The target is a bacterial putative zinc ribbon domain-containing protein.

Target sequence: MEEMTYCQSCGMPLTSGTHGTEHDGSQNKEYCLYCYKHGAFVDDHTMEEMIAISLTHMKEAGILEEQGKTEEEALAFMNDFFPELKRWKKSS

Starting antibody Fv, numbered sequentially along each chain: VH: QVQLVQSGAEVKKPGSSVKVSCKASGYTFTYNAINWVRQAPGQGLEWMGRILTYGNDADYNGKFKGRVTITADKSTSTAYMELSSLRSEDTAVYYCARENRKHFSLDYWGQGTLVTVSS VL: DIVMTQTPLSLPVTPGEPASISCRSSKSLLNSLGINLLYWYLQKPGQSPQLLIYQASNRDSGVPDRFSGSGSGTDFTLKISRVEAEDVGVYYCAQFWNYEHTFGGGTKVEIK

Co-folded model of the target and the binder:
């Protein structure tokens, strides 16, 4: 059993069957099929836009209520979490 | 109260095209893929394709490649499926369905659109 | 391509009796996190399909607990512990893998 990994763009759980694809159609192991296709991101979001989208999704899907979190708490978590994801992380 | 409302029934001649619409409400349209599934009279469900609605990026069942075009309009929260070069075998009810982003089920379905292809 | 095979094709039942539907996949649907990407839908007469079970064994919200899904890999089962009149219709299994959905041929459950 492999450890859970996350899409390095949107933060959702990532597994075989839900991976995005490289240019040659092979599985990309870092990004999900909603974010990455044929070797490129399928959207042009900034990190801040992706955080807002993810927060709205969590609210609409009832995930915030299920976790017992406010929008403010979830936003704070995402502002700490997303900058560490590969797509958004700055080169040093 | 997620809702998918489809356009009305169509009667078409062989060789023509049909474009079915699917208007989504009750959720943020761009977060979920929309899938198209058809069902010929007395037959089972047949997946036709799906679209990532933000970027208009579609995937198709190879059976329909070249005849099906799936698109989305973010400004109206509406997905479209166009089937060209219609044949009598294309007579079916056409459904749109929302793909759940967490577990990839088809969790909400439109009411269906009957397309009848006859001379 | 993944082929989904359902048995039986038709399942006449007496209300109150159990029912069991089999679904087989030509390829394993078990992913690297131990989750089976297998789904069950019910289409009642004259209605659109509705989701019953996601990822092999999880009931969708509002689905009665008399419905249960089981199985892993290539072999899956939907069970109805006590069939009610409202359960008649056609049951479809389906898979999702790498951008594609595939349905089984369906099992028609009807009252005899």
């Amino acid at each position: 059993m492999e450890e859970m990994t996350y899409c390095q763009s949107c933060g959702m759980p990532l597994t075989s069957g839900t991976h995005g694809t490289e240019h040659d159609g092979s599985q990309n192991k870092e990004y999900c099929l909603y974010c990455y296709k044929h070797g490129a991101f399928v959207d042009d979001h900034t990190m801040e836009e992706m955080i807002a989208i993810s927060l709205t999704h969590m609210k609409e899907a009832g995930i915030l209520e299920e976790q017992g979190k406010t929008e403010e708490e979830a936003l704070a978590f995402m502002n700490d979490f997303f900058p560490e994801l590969k797509r958004w992380k700055k080169s040093s | 109260q997620v809702q998918l409302v489809q356009s009305g029934a169509e009667v078409k001649k062989p060789g023509s095209s049909v474009k079915v619409s699917c208007k989504a409400s009750g959720y943020t349209f761009t977060y979920n893929a929309i899938n198209w599934v058809r069902q010929a009279p007395g037959q089972g469900l047949e997946w036709m394709g799906r679209i990532l609605t933000y970027g208009n990026d579609a995937d198709y069942n190879g059976k329909f490649k070249g005849r099906v075009t799936i698109t989305a309009d973010k400004s109206t929260s509406t997905a479209y499926m166009e089937l060209s070069s219609l044949r009598s075998e294309d007579t079916a009810v056409y459904y749109c369905a929302r793909e759940n982003r967490k577990h990839f089920s088809l969790d909400y379905w439109g009411q269906g659109t009957l397309v009848t292809v006859s001379s | 391509d993944i082929v989904m095979t359902q048995t039986p094709l038709s399942l006449p039942v007496t209300p109150g009796e159990p029912a069991s539907i089999s679904c087989r996949s030509s390829k394993s649907l078990l992913n690297s996190l131990g989750i089976n990407l297998l789904y069950w839908y019910l289409q009642k007469p004259g209605q659109s399909p509705q989701l019953l079970i996601y990822q092999a064994s999880n009931r969708d919200s509002g689905v009665p607990d008399r419905f249960s899904g089981s199985g892993s890999g290539t072999d899956f089962t939907l069970k109805i512990s006590r069939v009610e009149a409202e359960d008649v219709g056609v049951y479809y299994c389906a898979q999702f893998w790498n951008y594609e959905h595939t349905f089984g041929g369906g099992t028609k459950v009807e009252i005899k």

All structures and binding effects described here are computed predictions rather than measurements.

## Mutant 1

Heavy L52F/R101H and light N31E replace two residues that lie against target Y34 and an asparagine that hydrogen-bonds to target T15. Predicted binding is greatly reduced, and the starting antibody remains the working design. The mutant has no reliable pose, so its contacts cannot show which substitution is responsible.

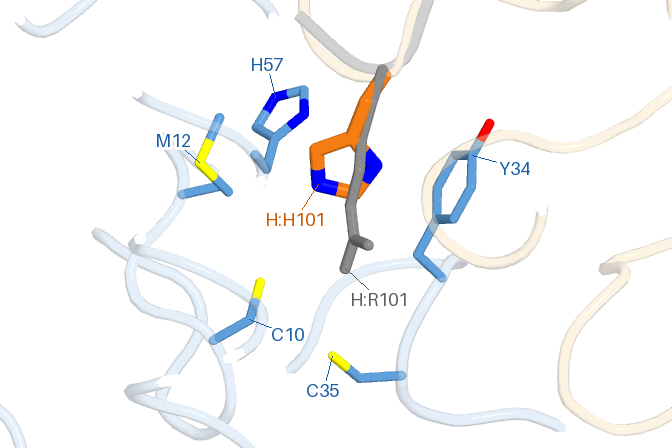
Heavy R101H is overlaid on the starting pose near target Y34 and H57, with the old side chain gray, the new one orange and target residues blue. These views use one predicted model apiece and draw its polar contacts as dashes; the text follows the consensus of the predictions, so the two can differ.

## Mutant 2

Heavy Y31F/D59G/R101Y changes the tyrosine touching target I53 and H57, the aspartate paired with target K37, and the arginine against target Y34. Predicted binding is sharply reduced. No dependable complex emerges. Glycine cannot form the salt bridge, which may contribute.

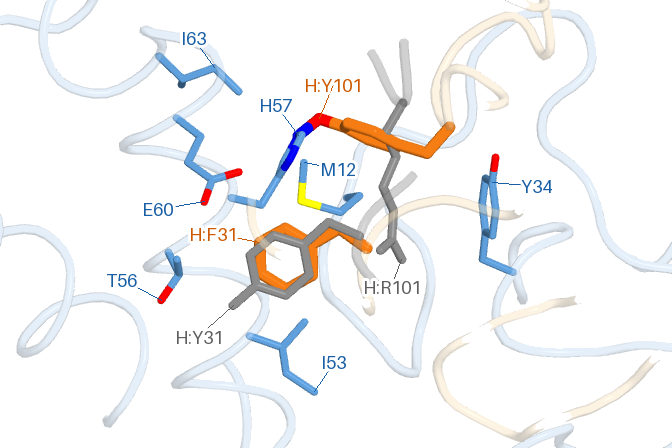
Heavy Y31F/R101Y is shown with target Y34, I53, H57 and E60.

## Mutant 3

In light L33D/Y99K, the original leucine contacts target T15, while the tyrosine rests against target T21, L33 and K37 and hydrogen-bonds to the target Y36 backbone. The pair greatly reduces predicted binding. The pose is uncertain, but a lysine near target K37 plausibly trades aromatic packing for charge repulsion.

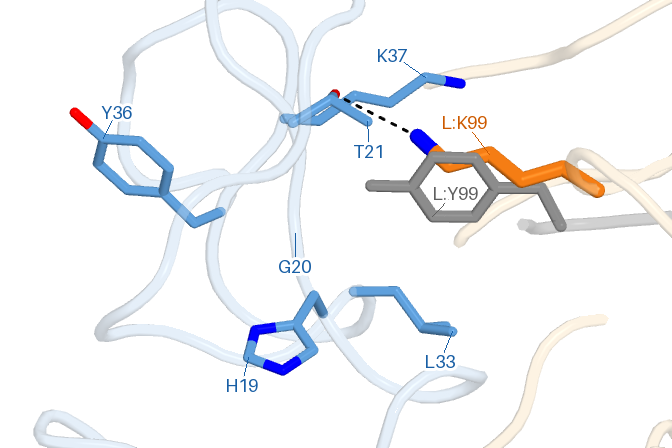
Light Y99K is shown with target T21, L33, Y36 and K37.

## Mutant 4

Heavy T28H/R101V and light F96V alter residues that respectively hydrogen-bond to target E60, touch target Y34 and touch target L33. Predicted binding is strongly reduced. The antibody cannot be placed reliably, and the short valines may fail to reach the surfaces their predecessors cover.

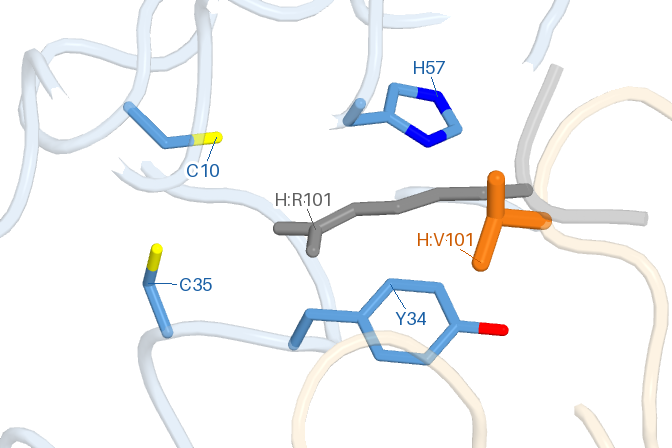
Heavy R101V appears beside target C10, Y34, C35 and H57.

## Mutant 5

Heavy Y31R/D59R replaces the tyrosine against target I53 and H57 and the salt-bridge partner of target K37, while light L33F enlarges a neighbor of target T15. The result is a large reduction in predicted binding. The binding geometry is unresolved, although charge reversal opposite target K37 is a likely liability.

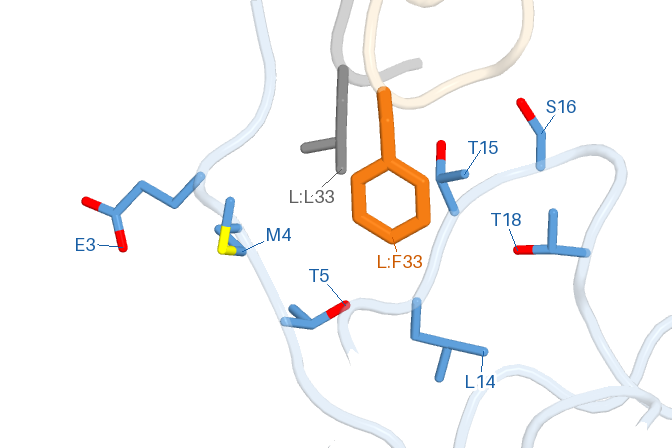
Light L33F is overlaid on the starting pose near target M4, T15 and S16.

## Mutant 6

Heavy N32Y/H103K is combined with light D60A. Heavy N32 only grazes target Y34, and the other two residues make no consistent contact. Predicted binding is greatly improved, and this mutant becomes the working design.

Heavy Y32 lies against target H57 and E60 and hydrogen-bonds to the latter, heavy K103 reaches target A61, and light A60 remains unengaged. The pose shifts, so that heavy R98 forms a salt bridge with target E60 while heavy T28 loses its hydrogen bonds there. Tyrosine probably suits this helical surface by offering both a ring and a hydroxyl, though its effect is not isolated.

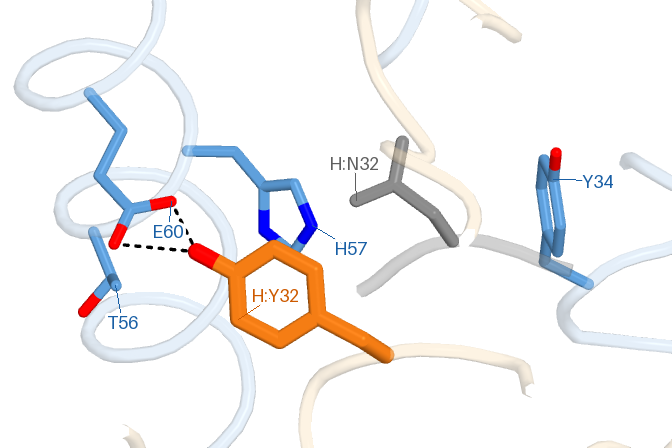
Heavy N32Y is shown with target Y34, T56, H57 and E60.

## Mutant 7

Heavy Y31V/K103M and light Y99W replace, respectively, a contact with target I53 and T56, a contact with target A61, and a glancing contact with target G17 and L33. Predicted binding is reduced relative to mutant 6. Heavy V31 keeps its neighbors and adds target H57, and light W99 meets target L33. However, heavy M103 only brushes target I63 and E66, and heavy R98 loses its salt bridge to target E60. These losses may outweigh the hydrogen bonds that heavy T28 regains.

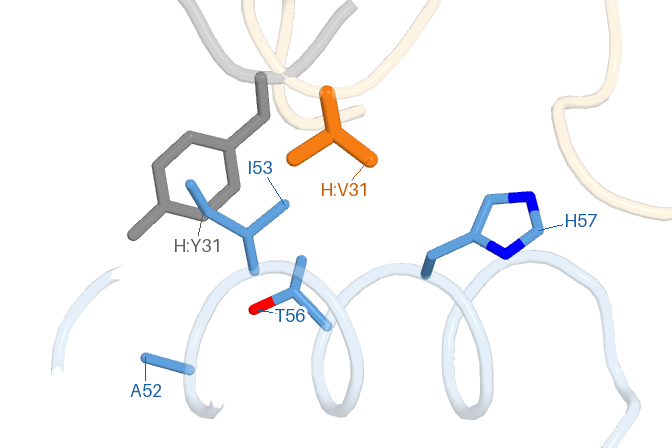
Heavy Y31V appears beside target A52, I53, T56 and H57.

## Mutant 8

Heavy R50L removes an arginine that skims target L33, and light S32D replaces a serine hydrogen-bonded to target S16. Predicted binding is improved, and both substitutions enter the working design.

Light D32 sits against target T15 and S16, bonding to both the backbone and side chain of the latter. Heavy L50 has no persistent contact. Target K37 gains contact with light Y99 but loses its salt bridge to heavy D57. A short carboxylate plausibly suits the hydrogen-bond donors of target S16, although removing the arginine may also help.

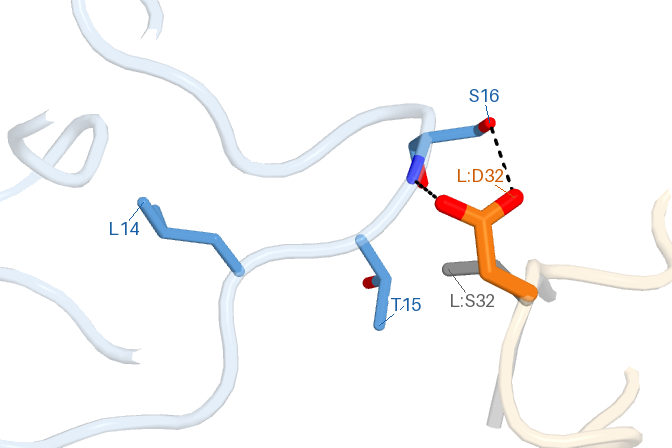
Light S32D is shown with target L14, T15 and S16.

## Mutant 9

Heavy D59S and light D32W replace the aspartates that engage target K37 and target T15 and S16, respectively. Predicted binding is greatly reduced. No pose can be trusted, but serine lacks the charge for a salt bridge, and bulky tryptophan probably cannot reproduce the aspartate's hydrogen bonds.

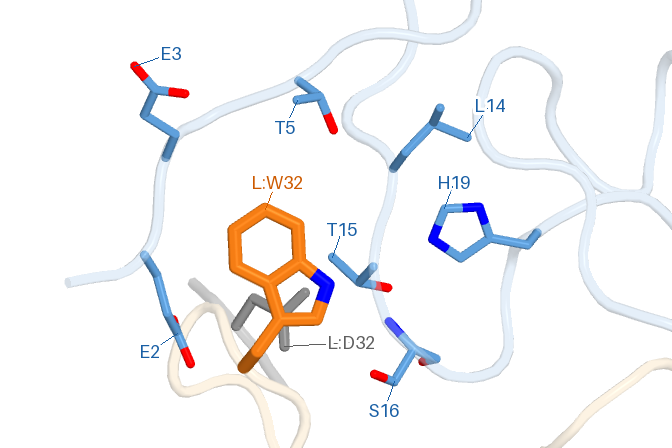
Light D32W appears near target E3, T15, S16 and H19.

## Mutant 10

Heavy D57E/F104L accompanies light N31E. Heavy D57 touches target K37 and V42, heavy F104 spans target M12, T18 and Y34, and light N31 hydrogen-bonds to target T15. This combination reduces predicted binding. Heavy E57 keeps the same neighbors, but heavy L104 reaches only target Y34, and light E31 loses the hydrogen bond. Either loss could account for the decline.

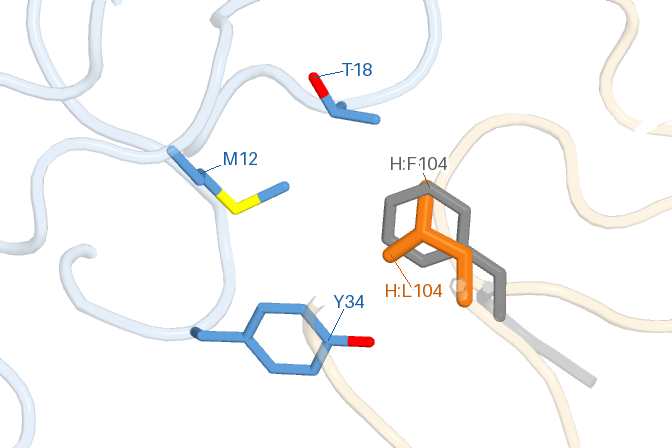
Heavy F104L is shown with target M12, T18 and Y34.

## Mutant 11

Light N31V/N98G/Y99N changes residues hydrogen-bonded to target T15, G17 and L33, respectively, with the tyrosine also touching target K37. Predicted binding is reduced. Light G98 preserves the backbone bond, which needs no side chain. Light V31 touches target T15 without bonding, light N99 scarcely reaches target L33, and light D32 loses hydrogen bonds to target S16. The light chain's hold on these loops appears to loosen.

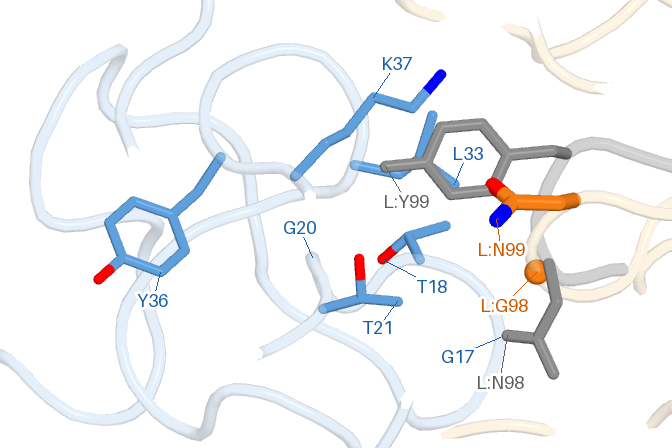
Light N98G/Y99N appears beside target G17, L33 and K37.

## Mutant 12

Heavy G55H/D57M/R101S replaces a glycine at the edge of target V42, an aspartate against target K37 and V42, and an arginine spanning target Y34 and H57. Predicted binding is severely reduced. Heavy H55 and S101 nevertheless form hydrogen bonds to target D44 and H57, respectively, and heavy M57 retains its neighbors. Heavy Y32 loses packing against target E60, and heavy A58 loses its backbone bond to target K37. These contacts do not fully explain so large an effect.

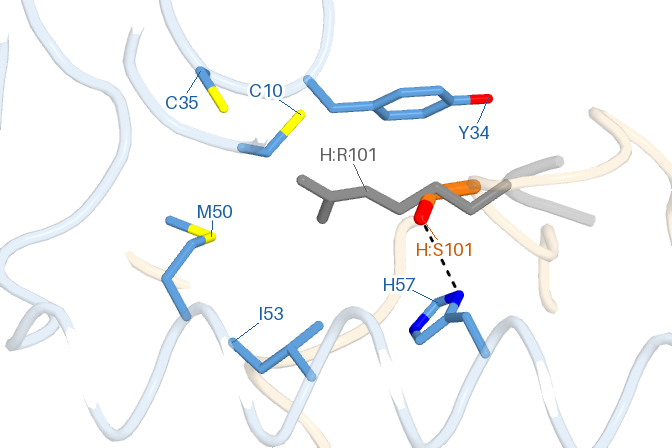
Heavy R101S is shown with target Y34, I53 and H57.

## Mutant 13

Heavy F104P removes the ring against target M12, T18 and Y34, and light Y99F removes the hydroxyl bonded to the target L33 backbone. Together they greatly reduce predicted binding. Heavy P104 makes only marginal contact with target Y34, while light F99 touches target L33 and Y34 without the bond. Lost aromatic coverage, proline's backbone constraint and the missing hydroxyl may all contribute.

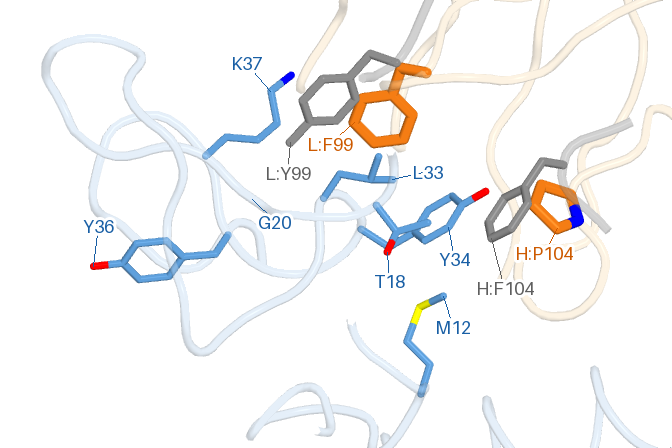
Heavy F104P and light Y99F appear with target M12, T18, L33 and Y34.

## Mutant 14

Heavy N100H/K102L is paired with light L33N. Heavy N100 grazes target Y34 and E60, heavy K102 contacts target H57, A61 and I63, and light L33 touches target M4, P13 and T15. Predicted binding is improved over mutant 8, making this the working design.

Heavy H100 rests against target H57 and hydrogen-bonds to target E60. Heavy L102 meets target M12, H57 and M58, and heavy R101 gains contact with target I53 and a backbone bond to target H57. Light N33 retains only target T15. Leucine probably suits the nonpolar methionines, with histidine adding a polar anchor, but the contributions cannot be separated.

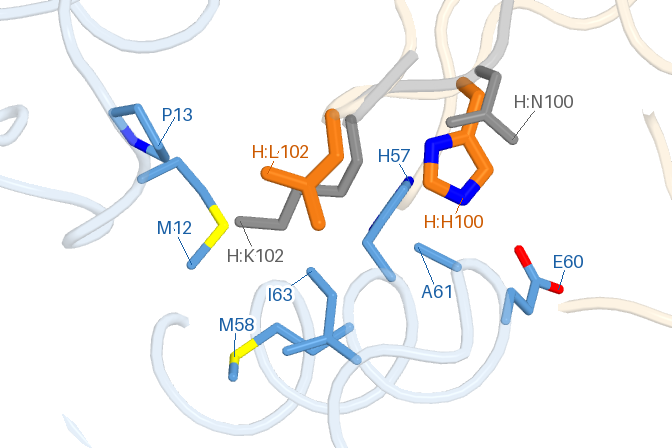
Heavy N100H/K102L is shown with target M12, H57, M58 and E60.

## Mutant 15

Heavy H100L and light N33I replace the histidine engaging target H57 and E60 and the asparagine touching target T15. Predicted binding is essentially unchanged, and neither substitution is retained. Heavy L100 contacts target E60 and A61, light I33 adds target M4, and heavy K103 gains a salt bridge to target E66. These gains may offset the hydrogen bonds lost at heavy positions 100 and 101.

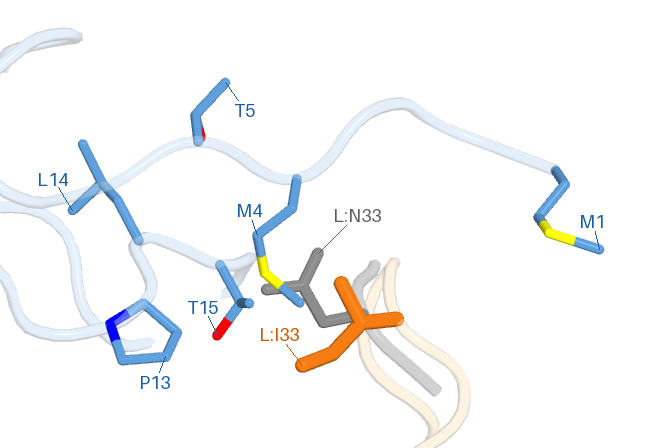
Light N33I appears near target M4, P13 and T15.

## Mutant 16

Heavy Y31R/D57T/L102P alters the tyrosine against target A52, I53 and T56, the aspartate beside target V42, and the leucine against target M12, H57 and M58. Predicted binding is reduced. Heavy R31 hydrogen-bonds to target T56 but loses target A52, heavy T57 adds target K37, and heavy P102 exchanges target H57 and M58 for target A61. Heavy R98 also loses its salt bridge, suggesting a poorer fit along the helix.

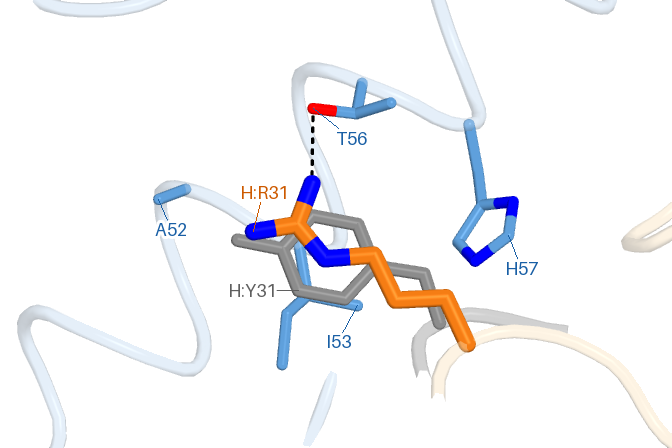
Heavy Y31R is shown with target A52, I53, T56 and H57.

## Final design and target preferences

Mutant 14 is the best design overall, with predicted binding greatly improved over the start. It carries heavy N32Y/R50L/N100H/K102L/H103K and light S32D/L33N/D60A.

Final sequence: VH: QVQLVQSGAEVKKPGSSVKVSCKASGYTFTYYAINWVRQAPGQGLEWMGLILTYGNDADYNGKFKGRVTITADKSTSTAYMELSSLRSEDTAVYYCAREHRLKFSLDYWGQGTLVTVSS VL: DIVMTQTPLSLPVTPGEPASISCRSSKSLLNDNGINLLYWYLQKPGQSPQLLIYQASNRASGVPDRFSGSGSGTDFTLKISRVEAEDVGVYYCAQFWNYEHTFGGGTKVEIK

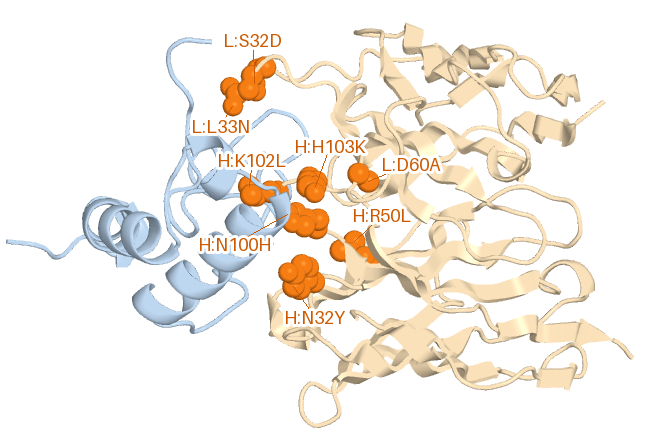
The final complex shows the target in pale blue and the antibody in pale orange, with substituted side chains as orange spheres.

The predictions favor tyrosines at heavy 31 and 32 along the target helix around H57, with heavy R98 pairing with target E60 and a nonpolar leucine at heavy 102 against target M12 and M58. Around target Y34, they favor the long heavy R101 and aromatic heavy F104, alongside a hydrogen bond from heavy E99. On the neighboring loops, they favor an acidic heavy 59 opposite target K37, small hydrogen-bonding residues at light 31 and 32 beside target T15 and S16, and tyrosine at light 99 against target L33. Heavy 100 and light 33 appear more tolerant.

Because every mutant combines substitutions, these preferences are inferences. The predictions argue against replacing heavy R101 or light Y99, removing the charge of heavy D59, shrinking heavy F104, adding bulk at light 32, and placing proline at heavy 102 or 104.